# Nanobody variants against a Streptomyces SnoaL-like enzyme

A tryptophan on a strand marks this site on a putative SnoaL-like aldol condensation-catalyzing enzyme from Streptomyces. The site also includes a tyrosine, leucines, several loops and a helix bearing charged side chains.

Target sequence: MSTPEQNRELVLTAFDTLFGKRDYEAAQEFWSEDYRQHSRHIPPGREGLFDLVRALPATLRYDNQLAVAEGDYVMLYGRYSGTGDAAAVVADVVHVENGRLTEHWDVWEDEASRAESASGLPMFGDHFPPDRAG

Starting nanobody (VHH): EVQLVESGGGLVQPGRSLTLSCAASGFTFSLYSMTWYRQAPGKQRELVAFISSDSIEYADSVKGRFTISRDNAKNSIYLQMNSLRPEDTALYYCAAMRVFMSGGFDVDRYWGQGTQVTVSS

In silico complex, binder last:
């Protein structure tokens, strides 16, 4: 059984491998063959996740602000940007078993601009994104 | 209505070639990435070839033998299959995929019905 710290590092490395490097062969070592996701829009299984990433622009970027682990679960607070649309701020929850990512949930919200913020504070990092086009 | 229609399958001898086509309608073709998949009876579906505006990828088992291409003016993709082997026998089908970032990864994904390729003496 891995420690929470080991699980956190595993998941961060997995996300960099898939979303940062787009190294699908290496990513197969992190995502289990029976991987399941509960995300509203990701097609089923490891195949569905990798196909989704393949279809995204090469400019896609994931930035992590916080990763915390409890037992076999890791929760990430991060940001996806670089598709030409507004960025999204995302909480990802990942289950780890036998050194592999086996199950995933997420919650997404469009990153608020300054005009959209009731608090006057950004959702991610220290700066607001520009106002949405349109 | 969205349609993906595959054609070009058939029975061929080992070592021969086939060209598969997938004709698309009902969506803005140039905005979608396209994939050829295959599935043989009793086996898992596998990606054969992928094409987007940015990249082309092949499964290791077909590299150097298969070539994917795209003609946006004809809303079509093609799969040139050379040096066919009995293990290439499968139902081949195309899929279209576009991912939006609007409150999450929104996915449009469409599937064709498939065209059978049989490689046998």
């Amino acid at each position: 059984m891995s420690t929470p710290e080991q699980n956190r590092e595993l998941v961060l490395t997995a996300f960099d491998t898939l979303f940062g490097k787009r190294d699908y062969e290496a990513a197969q070592e992190f995502w289990s063959e029976d991987y399941r996701q509960h995300s509203r829009h990701i097609p089923p299984g490891r195949e569905g996740l990798f196909d989704l990433v393949r279809a995204l622009p090469a400019t896609l970027r994931y930035d992590n602000q916080l990763a915390v682990a409890e037992g076999d679960y890791v929760m990430l607070y991060g940001r996806y940007s670089g598709t030409g649309d507004a960025a999204a701020v995302v909480a990802d929850v990942v289950h780890v078993e036998n050194g592999r990512l086996t199950e995933h949930w997420d919650v997404w919200e469009d990153e608020a601009s300054r005009a959209e913020s009731a608090s006057g504070l950004p959702m991610f990092g220290d700066h607001f994104p520009p106002d949405r086009a349109g | 209505e969205v349609q993906l229609v595959e054609s070009g399958g058939g029975l061929v001898q080992p070592g021969r070639s086939l060209t598969l086509s997938c004709a698309a309608s009902g969506f803005t073709f140039s905005l979608y990435s396209m994939t050829w998949y295959r599935q043989a009876p009793g086996k898992q579906r596998e990606l054969v070839a992928f094409i987007s505006s940015d990249s082309i990828e092949y499964a290791d088992s077909v590299k150097g033998r298969f070539t994917i291409s795209r003609d946006n003016a004809k809303n079509s993709i093609y799969l040139q299959m050379n040096s066919l082997r009995p293990e290439d026998t499968a139902l081949y089908y195309c899929a279209a995929m576009r991912v939006f970032m609007s409150g999450g990864f929104d996915v449009d994904r469409y599937w064709g019905q498939g065209t059978q390729v049989t490689v046998s003496s």

Residues are numbered sequentially along each chain, not by an antibody scheme. All structures and outcomes come from comparing computed models, not from measurements. Each variant is compared with the current lead, initially the starting nanobody.

## 1. E57Y

What happens when E57Y puts a tyrosine in the binder's CDR2?

The variant is predicted to bind far worse. E57 lies against target R54 and forms a salt bridge with it, which a neutral tyrosine cannot do. Lost charge pairing is a likely cause, though the variant has no reliable pose to confirm it.

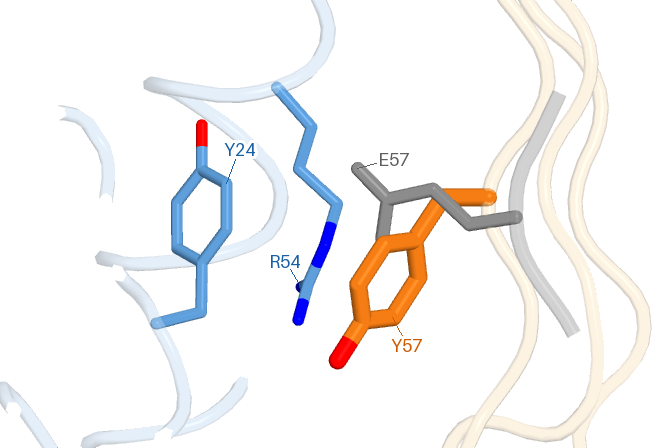
E57Y is shown with the old side chain in gray, the new one in orange, and target Y24 and R54 in blue. Only one of the repeated predictions is pictured each time, with dashes for its possible hydrogen bonds; the text counts only contacts that most of the models share.

## 2. E57L

How does a smaller, aliphatic replacement, E57L, fare?

It ranks far worse. Leucine could in principle rest against the stem of target R54, but it offers nothing to the charged tip. Its actual contacts are unclear because the binder's placement is uncertain.

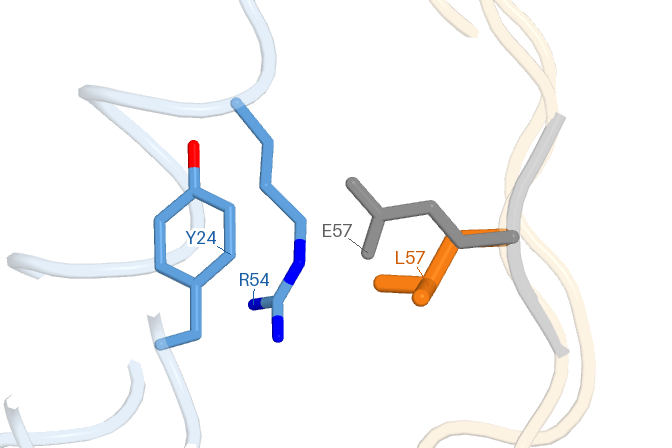
E57L is overlaid on the lead's pose beside target Y24 and R54.

## 3. M97E

What does M97E, an acidic edit in CDR3, do?

The modelled interface deteriorates sharply, leaving no dependable pose. Binder M97 nestles against target P43, D51, L52 and A55. Glutamate would probably bury a charge among mostly nonpolar neighbours, close to the like charge of D51.

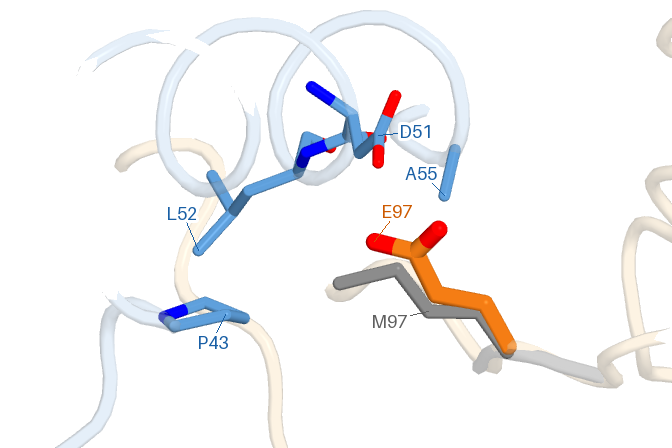
M97E is overlaid on the lead's pose among target P43, D51, L52 and A55.

## 4. S33R

How does the design respond to S33R in CDR1?

The result is a large predicted loss. Binder S33 only grazes target A55, and the arginine variant cannot be placed with confidence. A residue with little contact may still have little room, and a long cation might crowd the helix or repel target R54.

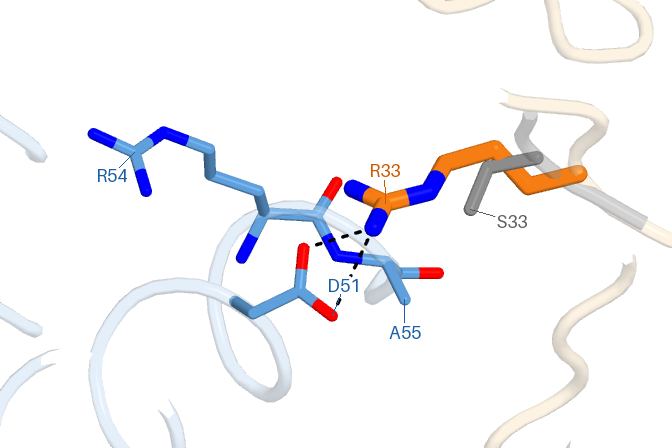
S33R appears with target D51, R54 and A55.

## 5. M101H

What follows from M101H in CDR3?

This variant ranks worse. Binder M101 packs against target Y80, T83 and A87, with a backbone hydrogen bond to D85. The new pose is uncertain, but a rigid, polar ring plausibly fits this surface less well than flexible methionine. The starting design remains the current lead.

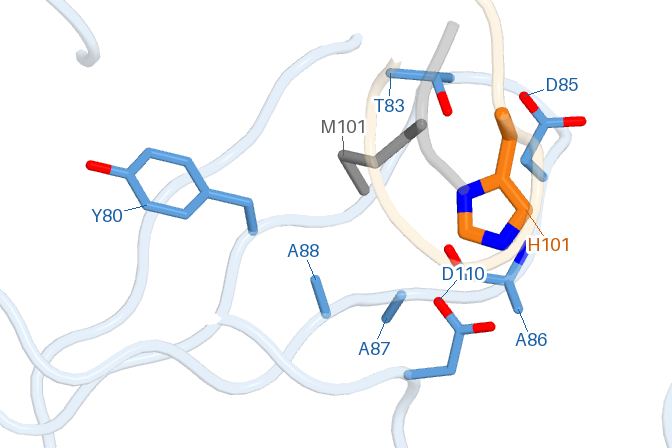
M101H is overlaid on the lead's pose near target Y80, T83, D85 and A87.

## 6. D106Q

What is the effect of D106Q, which trades a CDR3 acid for a longer amide?

The variant is predicted to bind better and becomes the current lead. Like aspartate, glutamine hydrogen-bonds to target H41, but it also packs against that residue, perhaps thanks to its extra reach. Elsewhere, binder M101 gains contact with target A88, while binder R109 loses its packing against target P43.

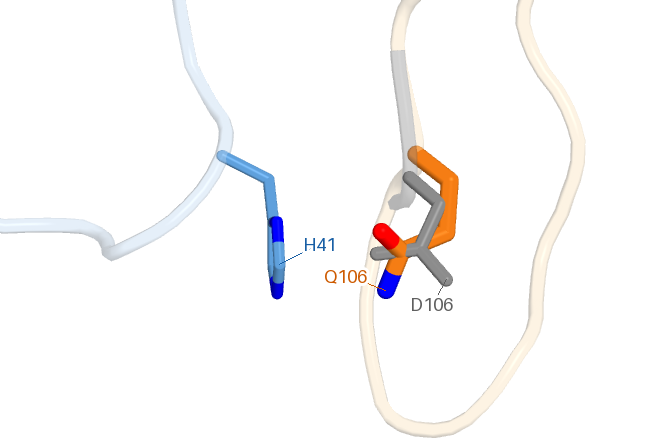
D106Q is shown beside target H41.

## 7. R109F

With Q106 in place, how does R109F in CDR3 compare?

It is predicted to be very harmful. Binder R109 rests against target D51 and forms a salt bridge with it. Phenylalanine cannot pair with that charge, which may be why no trustworthy pose emerges.

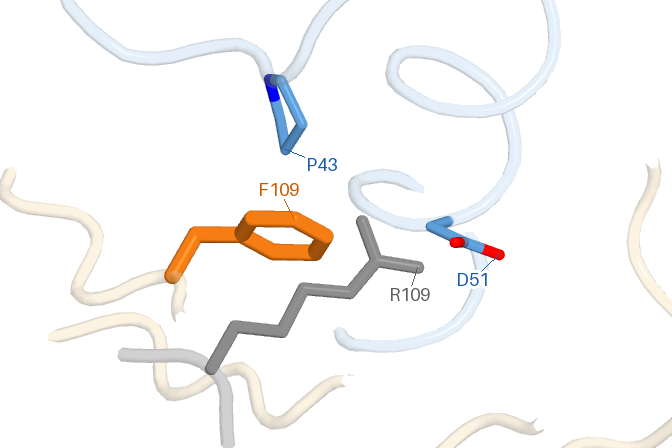
R109F appears with target P43 and D51.

## 8. E57L

What does E57L do in a design carrying Q106?

It again ranks far worse. In the current lead, binder E57 forms the salt bridge with target R54 without appreciable packing, and the leucine variant has no reliable placement. This suggests that charge is the glutamate's main contribution.

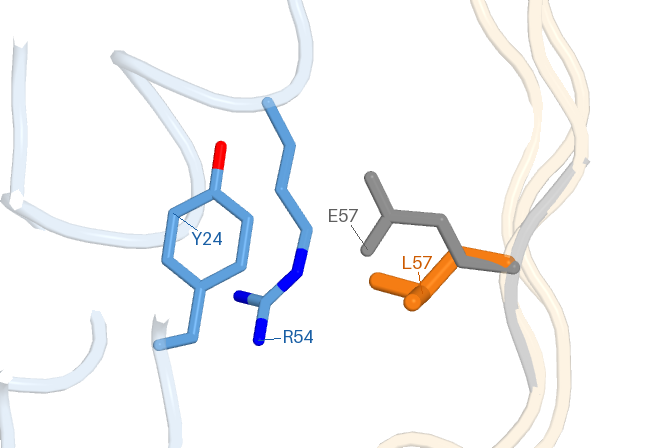
E57L is superimposed on the lead's pose near target Y24 and R54.

## 9. F105W

What happens when F105W enlarges an aromatic side chain in CDR3?

The modelled interface improves, and W105 is carried forward. Binder F105 sits against target L52, L56, Y80 and W108. Tryptophan keeps these partners and also reaches target I42, so it appears to fill the hydrophobic pocket more completely. Binder M101 meanwhile trades contact with target A88 for W108.

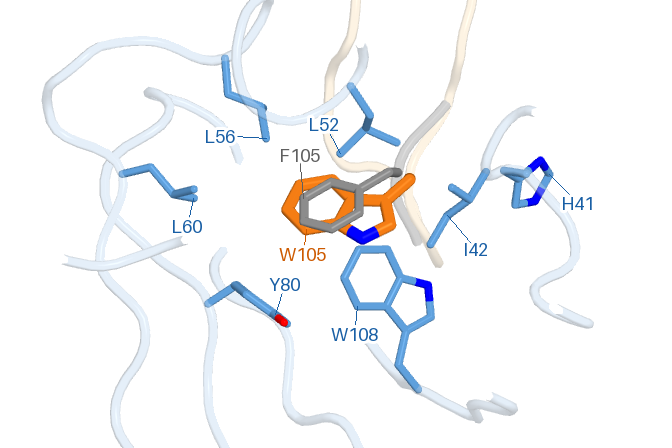
F105W is shown among target I42, L52, L56, Y80 and W108.

## 10. F100R

How does F100R, from aromatic to charged in CDR3, turn out?

It brings a predicted gain and joins the current lead. Both side chains merely brush target D85, so direct contacts do not explain the result, although binder M101 regains target A88. Arginine may better suit a lightly engaged position near an acid.

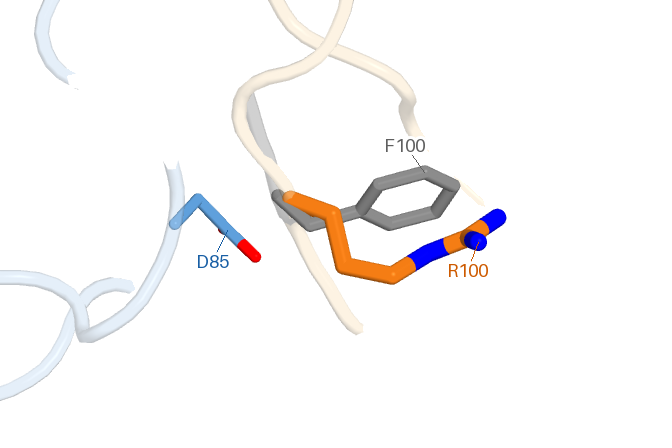
F100R is shown beside target D85.

## 11. W105F

Now that R100 is present, what does the reversion W105F do?

The variant is predicted to bind far worse. Phenylalanine keeps the backbone hydrogen bond that W105 now makes to target H41, along with packing against I42, L52, L56 and W108, but it loses Y80. Binder V99, M101 and V107 lose packing against target A55, D85 and P43, respectively, while binder E57 gains it against target R54 and V107 against target H41.

The smaller ring seems to support the loop less well. The contacts do not clearly explain why this loss exceeds the earlier gain from F105W.

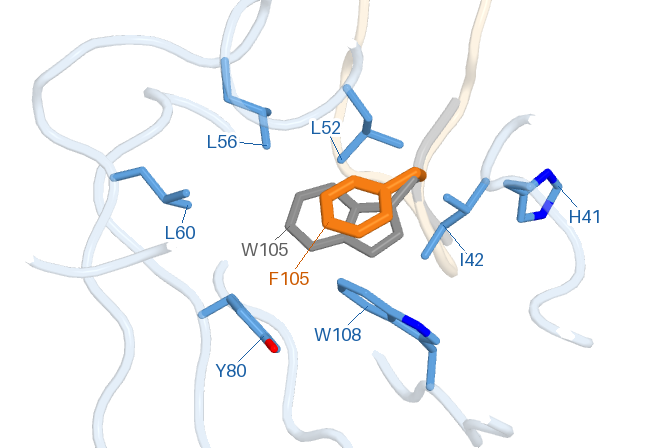
W105F appears among target H41, I42, L52, L56, Y80 and W108.

## 12. W105S

What comes of a small, polar residue at the same position, W105S?

The modelled interface deteriorates greatly. Serine retains the backbone hydrogen bond to target H41 and contact with W108, but gives up I42, L52, L56 and Y80. Among other shifts, binder M101 moves its packing from target D85, A87 and A88 to L56. The backbone bond apparently cannot compensate for a poorly filled pocket.

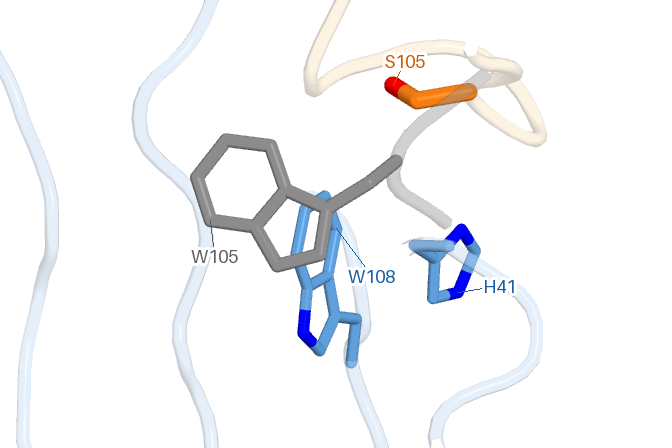
W105S is shown near target H41 and W108, with the earlier binder overlaid on the new pose.

## 13. V99W

How does V99W, another tryptophan in CDR3, affect the design?

A large predicted loss follows. Binder V99 fits against target L52, A55 and L56, whereas the variant has no convincing pose. Valine probably already fills the available space, leaving no room for an indole ring.

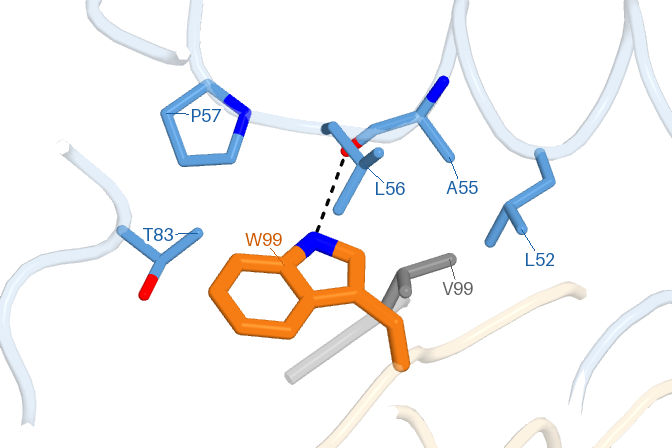
V99W appears with target L52, A55, L56, P57 and T83.

## 14. R100L

Where does R100L, which removes a CDR3 charge, rank?

It ranks worse. Leucine, like arginine, makes only glancing contact with target D85, and binder V99 loses its packing against target A55. Since both phenylalanine and leucine trail arginine here, a preference for polarity or positive charge is plausible, though the contacts do not establish it.

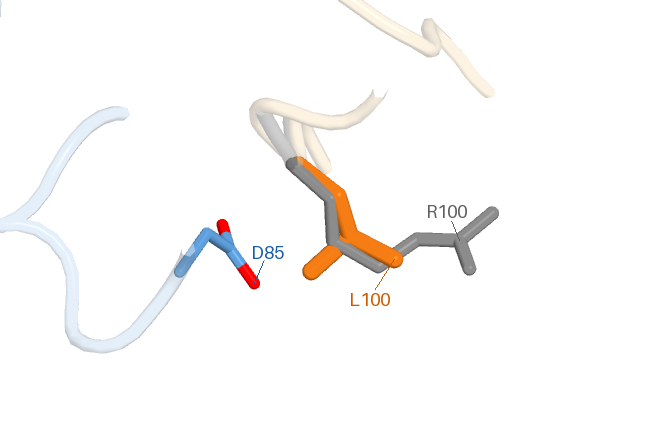
R100L is shown beside target D85.

## 15. G103L

What happens when G103L adds a side chain to a CDR3 glycine?

The edit is predicted to be strongly harmful. Binder G103 makes a backbone hydrogen bond to target D110, while leucine loses that bond and only skims H41 and D110. Binder V99 and M101 also lose packing against target A55 and A87, respectively. Glycine probably permits a close approach or backbone turn that leucine cannot.

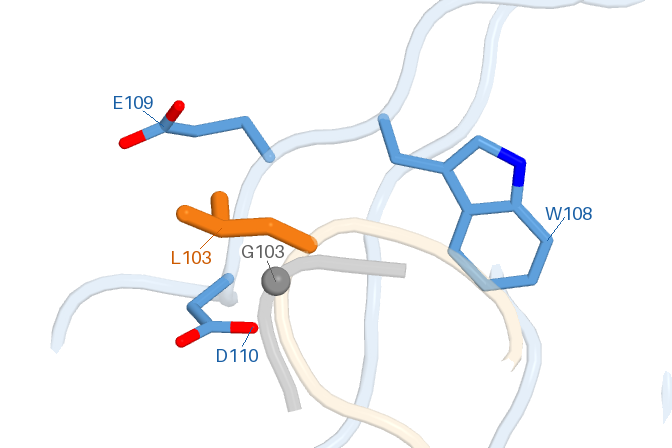
G103L appears with target W108, E109 and D110.

## What the predictions favor

The best design overall is D106Q+F105W+F100R, which ranks far better than the start and has a confidently predicted interface.

Its sequence: EVQLVESGGGLVQPGRSLTLSCAASGFTFSLYSMTWYRQAPGKQRELVAFISSDSIEYADSVKGRFTISRDNAKNSIYLQMNSLRPEDTALYYCAAMRVRMSGGWQVDRYWGQGTQVTVSS

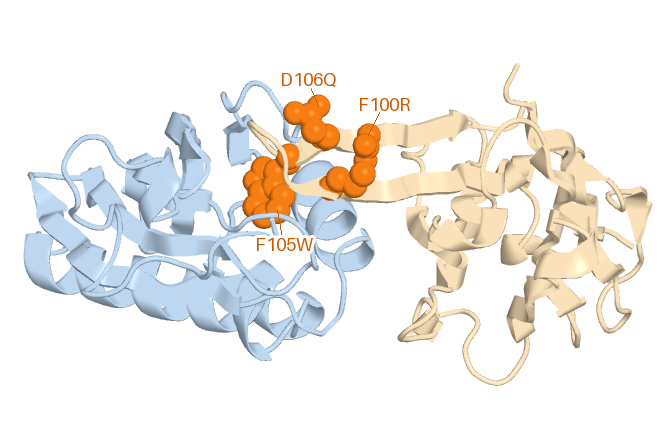
The final complex is shown with the target in pale blue, the binder in pale orange and the side chains of D106Q+F105W+F100R as orange spheres.

The predictions favor a hydrophobic centre supplied by CDR3. Binder W105 meets target I42, L52, L56, Y80 and W108, supported by flexible methionines at binder positions 97 and 101 and a compact valine at 99. Backbone hydrogen bonds from binder M101, G103 and W105 tie the loop to target D85, D110 and H41, respectively.

Around that centre, they favor complementary charges: binder E57 for target R54, and binder R109 for target D51. Binder L47 and F50 also pack against R54, and binder Y37 hydrogen-bonds to D51, though no variant tests these residues. Arginine is preferred at binder position 100 and glutamine at 106, even though neither is a prominent contact in the final model.

The edits to avoid are those that remove either salt bridge, put an acid at binder position 97 or histidine at 101, return a hydrophobic residue to 100, shrink 105, or add bulk at 33, 99 or 103.